Substitutions in a minibinder against a Bacillota RelE/RelB antitoxin

Target, the antitoxin of a RelE/RelB toxin-antitoxin system from Bacillota: MMSAVLNATDVRKDWGHFIDTVVRVRPQFVKRNRDRFAAVSIEHLRFLLSGYCFKMEYQQEDDGTFTGTLDVFDIAANAPTVEELKRELAKEAVEYANEYMEEFQLYFNAPNRKHHAPYVLNVLIQDDLEGVVGLLDA

Starting minibinder, 86 residues: MSDEELKREVKRQGVLFANRFVERAIAEGGFSVEDKDREFSELFEDFRAAIRRRYPDRDFMDDDDFDFLHHRALLYARRFLLEALQ

Folding the sequences together gives this model.
Amino acid sequence: MMSAVLNATDVRKDWGHFIDTVVRVRPQFVKRNRDRFAAVSIEHLRFLLSGYCFKMEYQQEDDGTFTGTLDVFDIAANAPTVEELKRELAKEAVEYANEYMEEFQLYFNAPNRKHHAPYVLNVLIQDDLEGVVGLLDA
Amino acid sequence: MSDEELKREVKRQGVLFANRFVERAIAEGGFSVEDKDREFSELFEDFRAAIRRRYPDRDFMDDDDFDFLHHRALLYARRFLLEALQ
């Protein structure tokens, strides 16, 4: 680590100051024995993850509906309009992201799914479904 | 067609399969989600076999890819079945 690392005991002793620093000043690094983690505000995390957006592709079916896919997550949906398709794909992305977090060790350590992690986090830091729709590239 | 394009095509066919399954289940009525999950999984094996017959000399999706597609398509179908029960 090239940056200063706080001891977890010191963070606990002055928790309010740690929160204020993380939220209003800068990310912080913390250690407990050999274990280390970073604390980052949602504001800074949104900036750091801002490039992890999806490419949506779609086509119209014979019945007039639209089927679309997102890259990265390997998910698909079908809907009567492109606008509804975006919302369905966003719902599928949220569902996958939640599943990823519930089984994080399984997904993160899987051969082909580690690179999903920044996209998963970017989905989950959105305030609502409209935010996730905003991550789709139509 | 590249392997990536074929994977996208199979994913599209998977969601269309799920939609038709949901349509049939709703039309039949009187279903439980647990029974439909089981039926879906049995029919998905027919879907997997059909895809392998259609692209017999292409190795663009392994069993893990199909298992993942199965899982996603099942959850997709389940969501619409649950909505229909409300």

The site comprised a strand surface (including target E57, Q59, E61, T67 and D74 to N78), an acidic helix (target E88 to E99) and target R113 in a loop. Binder helix 1 lay against the strands, while helix 3 reached the strands, helix and loop. All structures and outcomes described here were predicted by computation, and none was tested experimentally. Each mutant was compared with the baseline, the best design up to that point, and all substitutions were in the binder.

1. R12->K/F68->Y was predicted to impair binding. In the starting design, binder R12 lay against target Q59 and T67 and formed a salt bridge with E61, while binder F68 contacted target D74, Y96 and R113. Although both substitutions were conservative, the mutant could not be placed reliably on the target, and their effects could not be separated.

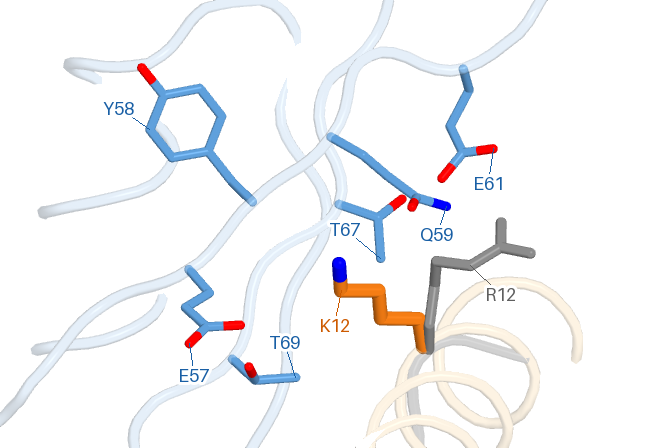
R12->K, with the old side chain in gray, the new one in orange, and target residues including Q59, E61 and T67 in blue. Only one of the repeated predictions is pictured each time, with dashes for its possible hydrogen bonds; only those that persist from model to model count as bonds in the text.

2. L16->F was predicted to impair binding severely. Binder L16 had rested against target E61, and no dependable binding arrangement emerged with phenylalanine. The larger, rigid ring may have fitted poorly against the strand.

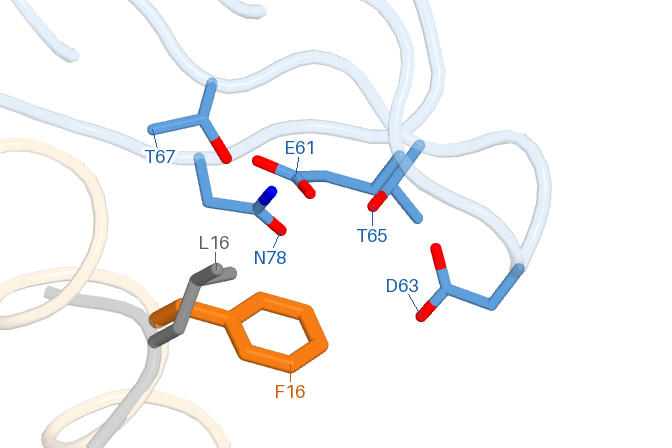
L16->F beside target E61, D63, T65, T67 and N78.

3. For R79->V, the prediction was a large impairment of binding. Binder R79 had formed salt bridges with target E88 and E92, despite the like charge of target K91 nearby. The mutant's position was uncertain, plausibly because a short, neutral valine could not pair with those glutamates.

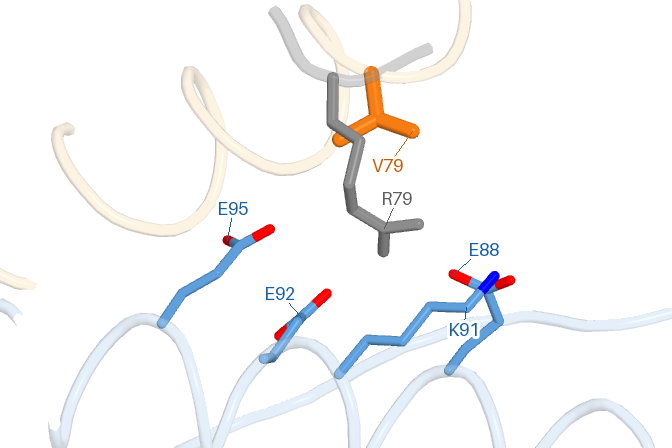
R79->V with target E88, K91, E92 and E95.

4. E9->Y also strongly impaired predicted binding. Binder E9 had made no persistent contact with the target, yet the mutant gave no well-defined complex. The contacts did not explain this result.

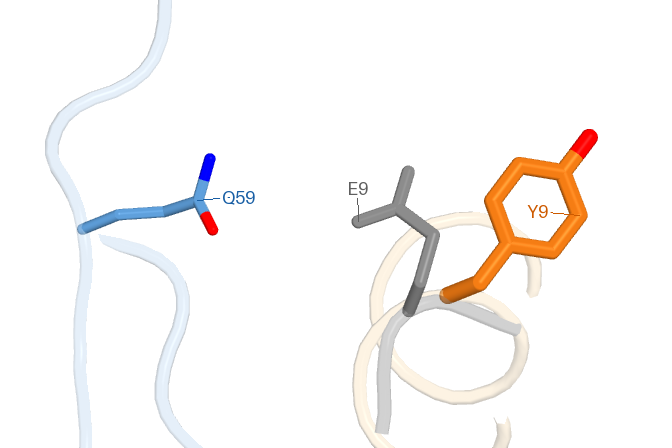
E9->Y near target Q59, with the mutant superimposed on the earlier design's pose.

5. R8->L/R72->S was predicted to impair binding. Binder R8 had paired with target E57, and binder R72 had bridged target E92 and E99 while lying against Y96. The mutant could not be positioned with confidence. Loss of charge pairing or of packing may have contributed, but neither substitution was tried alone.

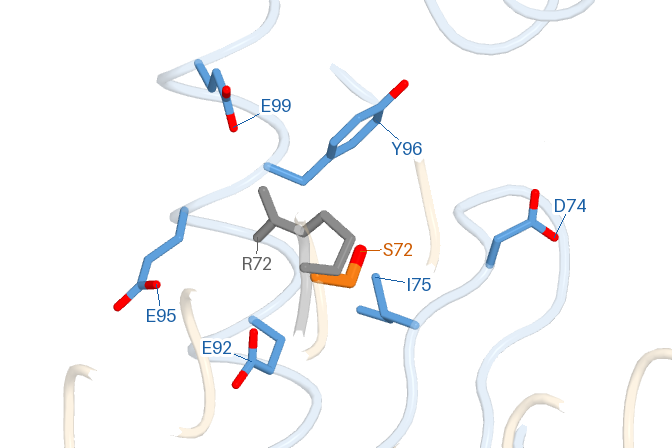
R72->S among target I75, E92, Y96 and E99.

6. With R8->E/R12->D, binding was expected to be greatly impaired. Acidic side chains replaced the arginines that had paired with target E57 and E61, and no reliable complex was obtained. Repulsion from the acidic strand surface was a likely cause.

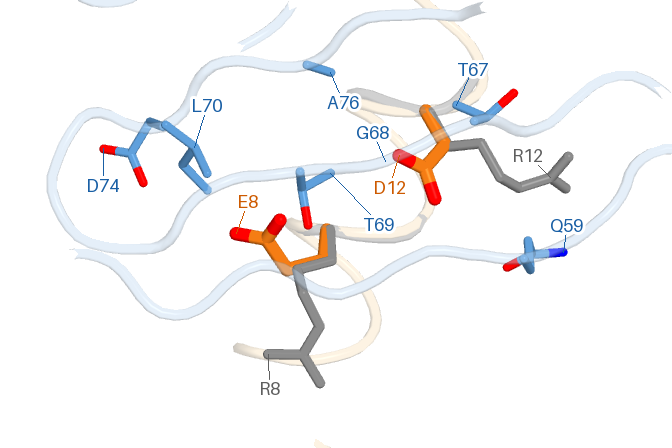
R8->E/R12->D overlaid on the earlier design's pose, with target Q59, T67, T69 and D74.

7. K11->I was predicted to improve binding greatly, and this mutant became the baseline. Binder K11 had both packed against target D74 and formed a salt bridge with it. Isoleucine kept the packing, and binder K7 took over the salt bridge. Binder R12 also exchanged its pairing with target E61 for a hydrogen bond to Q59. A branched hydrophobic side chain probably suited this strand surface better, especially with a neighbor supplying the charge.

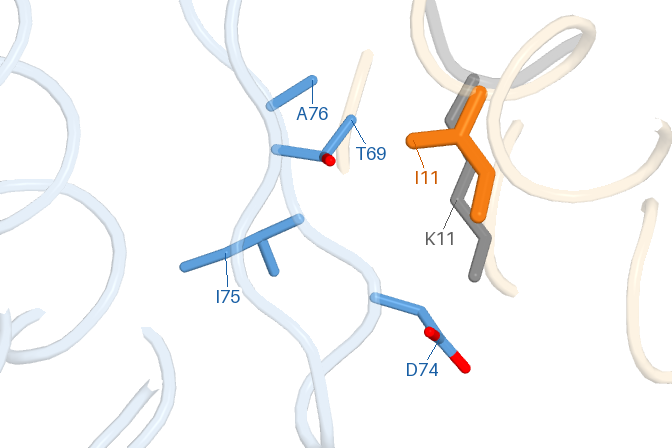
K11->I with target T69, D74, I75 and A76.

8. F68->H/F80->H improved predicted binding, and both substitutions joined K11->I in the baseline. Binder F68 had lain against target Y96 and R113. Histidine retained the Y96 contact and hydrogen-bonded to target R113 and the F73 backbone. New packing also appeared between binder I11 and target T69, and between binder R72 and target I75. Binder residue 80 only grazed target E88 before and after. The polar ring at 68 was thus the likelier source of the gain, although no mutant isolated it.

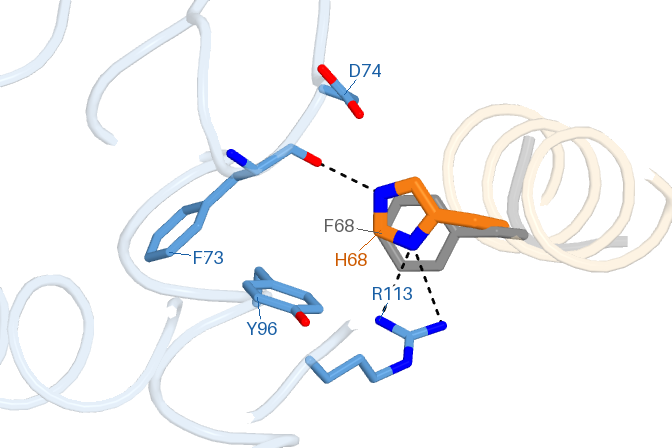
F68->H beside target F73, D74, Y96 and R113.

9. D64->L/H68->R left predicted binding essentially unchanged and was not carried forward. Binder L64 reached target P111, whereas D64 had lacked a stable contact. Binder R68 gave up the histidine's hydrogen bonds for one to the target P111 backbone, and sat against the like-charged R113. Elsewhere, binder R8 gained a salt bridge with target E57, while the packing added in mutant 8 disappeared. These gains and losses may have cancelled.

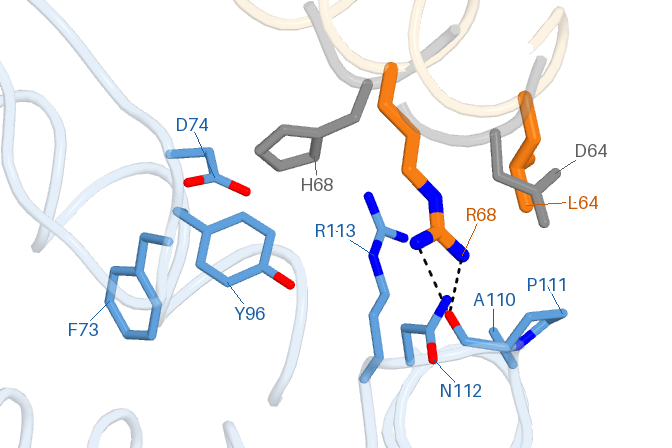
D64->L/H68->R with target F73, Y96, P111 and R113.

10. Y76->F was predicted to impair binding severely. Binder Y76 had packed against target A77 and E92 and hydrogen-bonded to the N78 backbone, whereas phenylalanine merely brushed E92. Binder R12, N19 and L75 also lost interactions with target Q59, N78 and E95, respectively. Since only a hydroxyl was removed, its hydrogen bond probably held the ring in place and helped seat both helices.

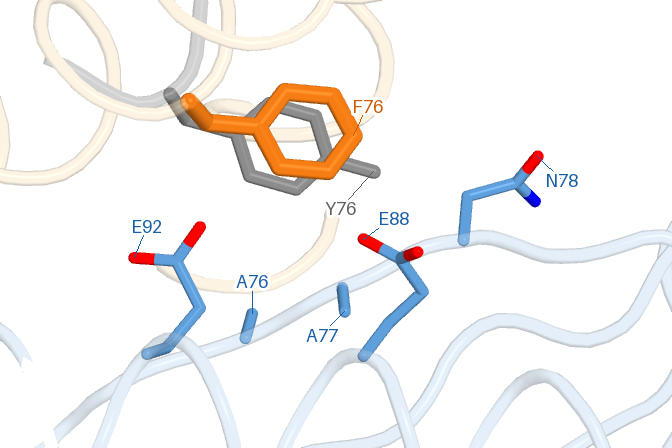
Y76->F near target A77, N78 and E92.

11. A large impairment of binding was predicted for I11->Y/H68->L. Binder Y11 still touched target D74 but lost T69. Binder L68 lay against target R113 without the histidine's hydrogen bonds or its Y96 contact. Binder E4 also came close to the like charge of target D74, and a new salt bridge from binder D65 to target R113 apparently did not compensate. Excess bulk at 11, lost polarity at 68, or both could have been responsible.

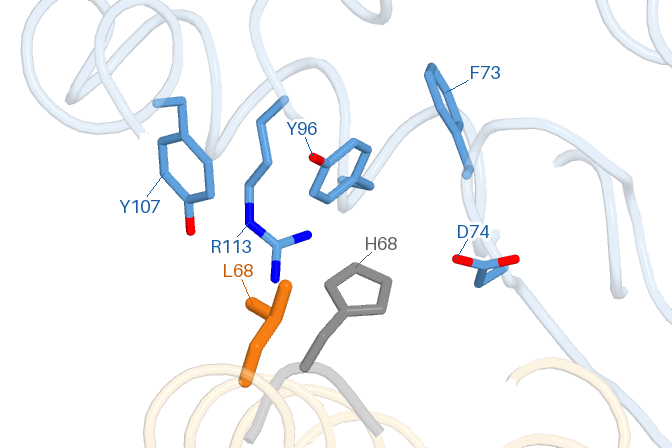
H68->L among target F73, D74, Y96, Y107 and R113.

12. R72->M made little difference to predicted binding, so the baseline kept arginine. Methionine lost the salt bridge with target E99 but preserved the packing against I75 and Y96. Binder H71 gained contacts with target Y107 and R113, as did binder D64 with target P111. This suggested that a long side chain able to pack mattered more here than charge, although the new contacts may have offset a loss.

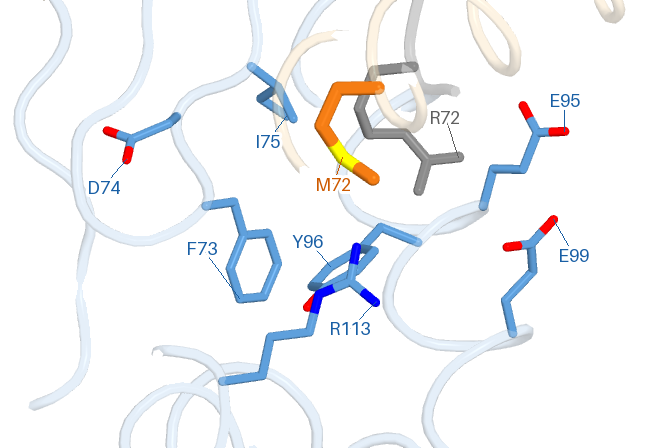
R72->M with target I75, Y96, E99 and R113.

13. R72->P/R79->A was predicted to impair binding greatly, and the mutant had no trustworthy placement. It removed the side chains that had paired with target E88, E92 and E99 and covered I75 and Y96. Proline may also have distorted binder helix 3, although mutant 3 had shown that replacing R79 alone could be costly.

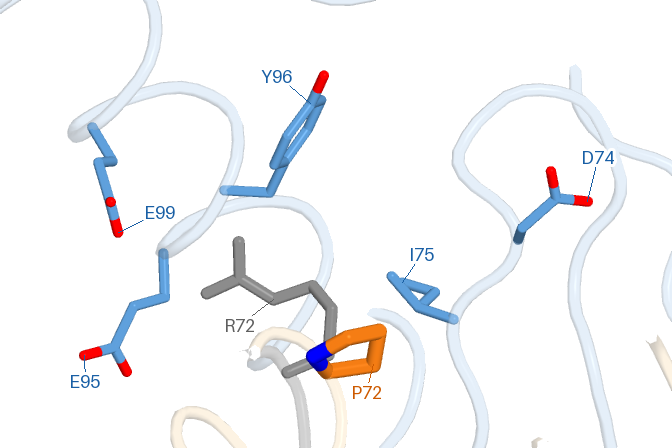
R72->P beside target D74, I75, E95, Y96 and E99.

14. E9->Y, now made in the current baseline, had no appreciable effect on predicted binding and was not retained. Binder E9 had made marginal contact with target Q59, and tyrosine found no lasting partner, while binder R8 gained a salt bridge with target E57. The contrast with mutant 4 suggested that the improved interface better tolerated a peripheral change.

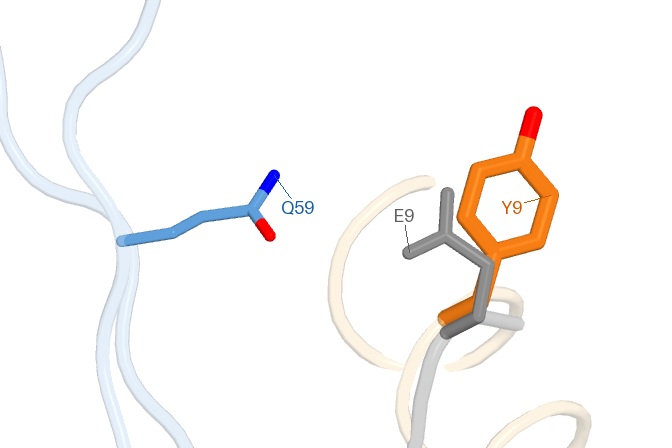
E9->Y near target Q59.

15. P56->G/Y76->R sharply impaired predicted binding. Binder loop residue 56 had no persistent target contact in either form. Binder R76 touched target A77 and formed a salt bridge with E92, but lacked the hydrogen bond to the N78 backbone. The same binder R12, N19 and L75 interactions were lost as in mutant 10. Added salt bridges from binder R72 and R79 to the acidic helix seemed unable to make up for the tyrosine, though an effect of the glycine could not be excluded.

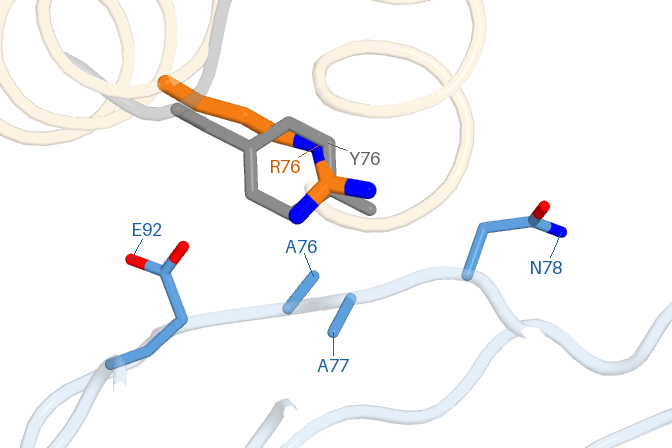
Y76->R with target A76, A77, N78 and E92.

16. Y76->H was predicted to impair binding. Histidine hydrogen-bonded to target E92 but lost the tyrosine's packing and its bond to the N78 backbone. Binder N19 also released target N78, while binder R79 gained a salt bridge with target E95. The shorter ring probably could not reach that backbone. Retention of the binder R12 and L75 contacts may explain why the penalty was smaller than with phenylalanine.

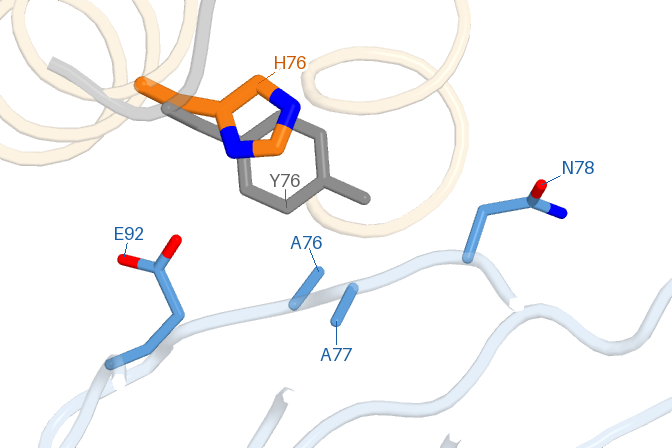
Y76->H beside target A76, A77, N78 and E92.

17. For K7->D/R12->T, predicted binding was severely impaired. Binder D7 lost the lysine's salt bridge with target D74, and binder T12 kept contact with target T67 but no longer reached Q59. Binder I11 also left target T69, and binder H68 lost its bond to the target F73 backbone. The reversed charge and the shorter side chain could each have loosened helix 1.

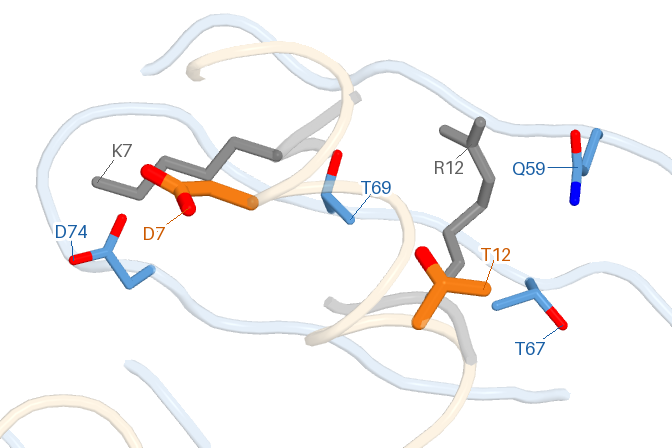
K7->D/R12->T with target Q59, T67, T69 and D74.

The best design was mutant 8, carrying K11->I/F68->H/F80->H. It was predicted to bind far better than the starting design, and its interface was modelled with confidence.

Final sequence: MSDEELKREVIRQGVLFANRFVERAIAEGGFSVEDKDREFSELFEDFRAAIRRRYPDRDFMDDDDFDHLHHRALLYARRHLLEALQ

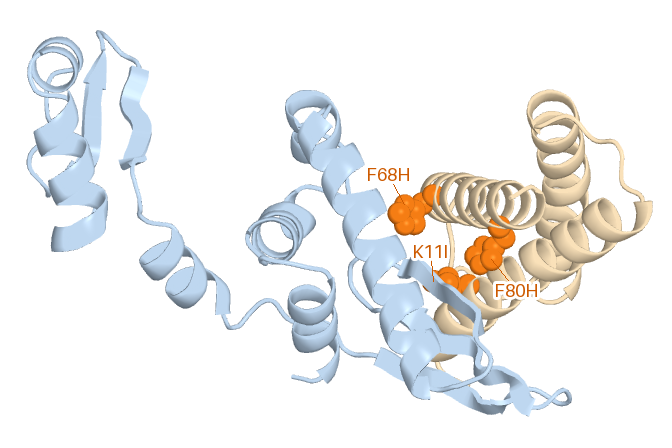
The final complex, with the target in pale blue, the binder in pale orange and the side chains of K11->I/F68->H/F80->H as orange spheres.

On binder helix 1, the predictions favored a compact hydrophobic side chain at 11, against target T69 and D74, flanked by the long basic residues K7, R8 and R12, which met target D74, E57 and Q59, respectively. Leucine was preferred to phenylalanine at 16. Binder V15 and N19 contacted target A76 to N78 but were never varied.

On binder helix 3, the clearest preference was for tyrosine at 76, which combined packing with a hydrogen bond to the target N78 backbone. The predictions also favored arginine at 79, facing target E88 and E92, and a long side chain at 72, either arginine or methionine, against target I75 and Y96. A hydrogen-bonding side chain appeared to suit 68, although that evidence came only from double mutants. The predictions argued against replacing Y76 or shortening R79 and, less directly, against acidic residues at binder positions 7, 8 and 12, a bulky ring at 11, and serine or proline at 72.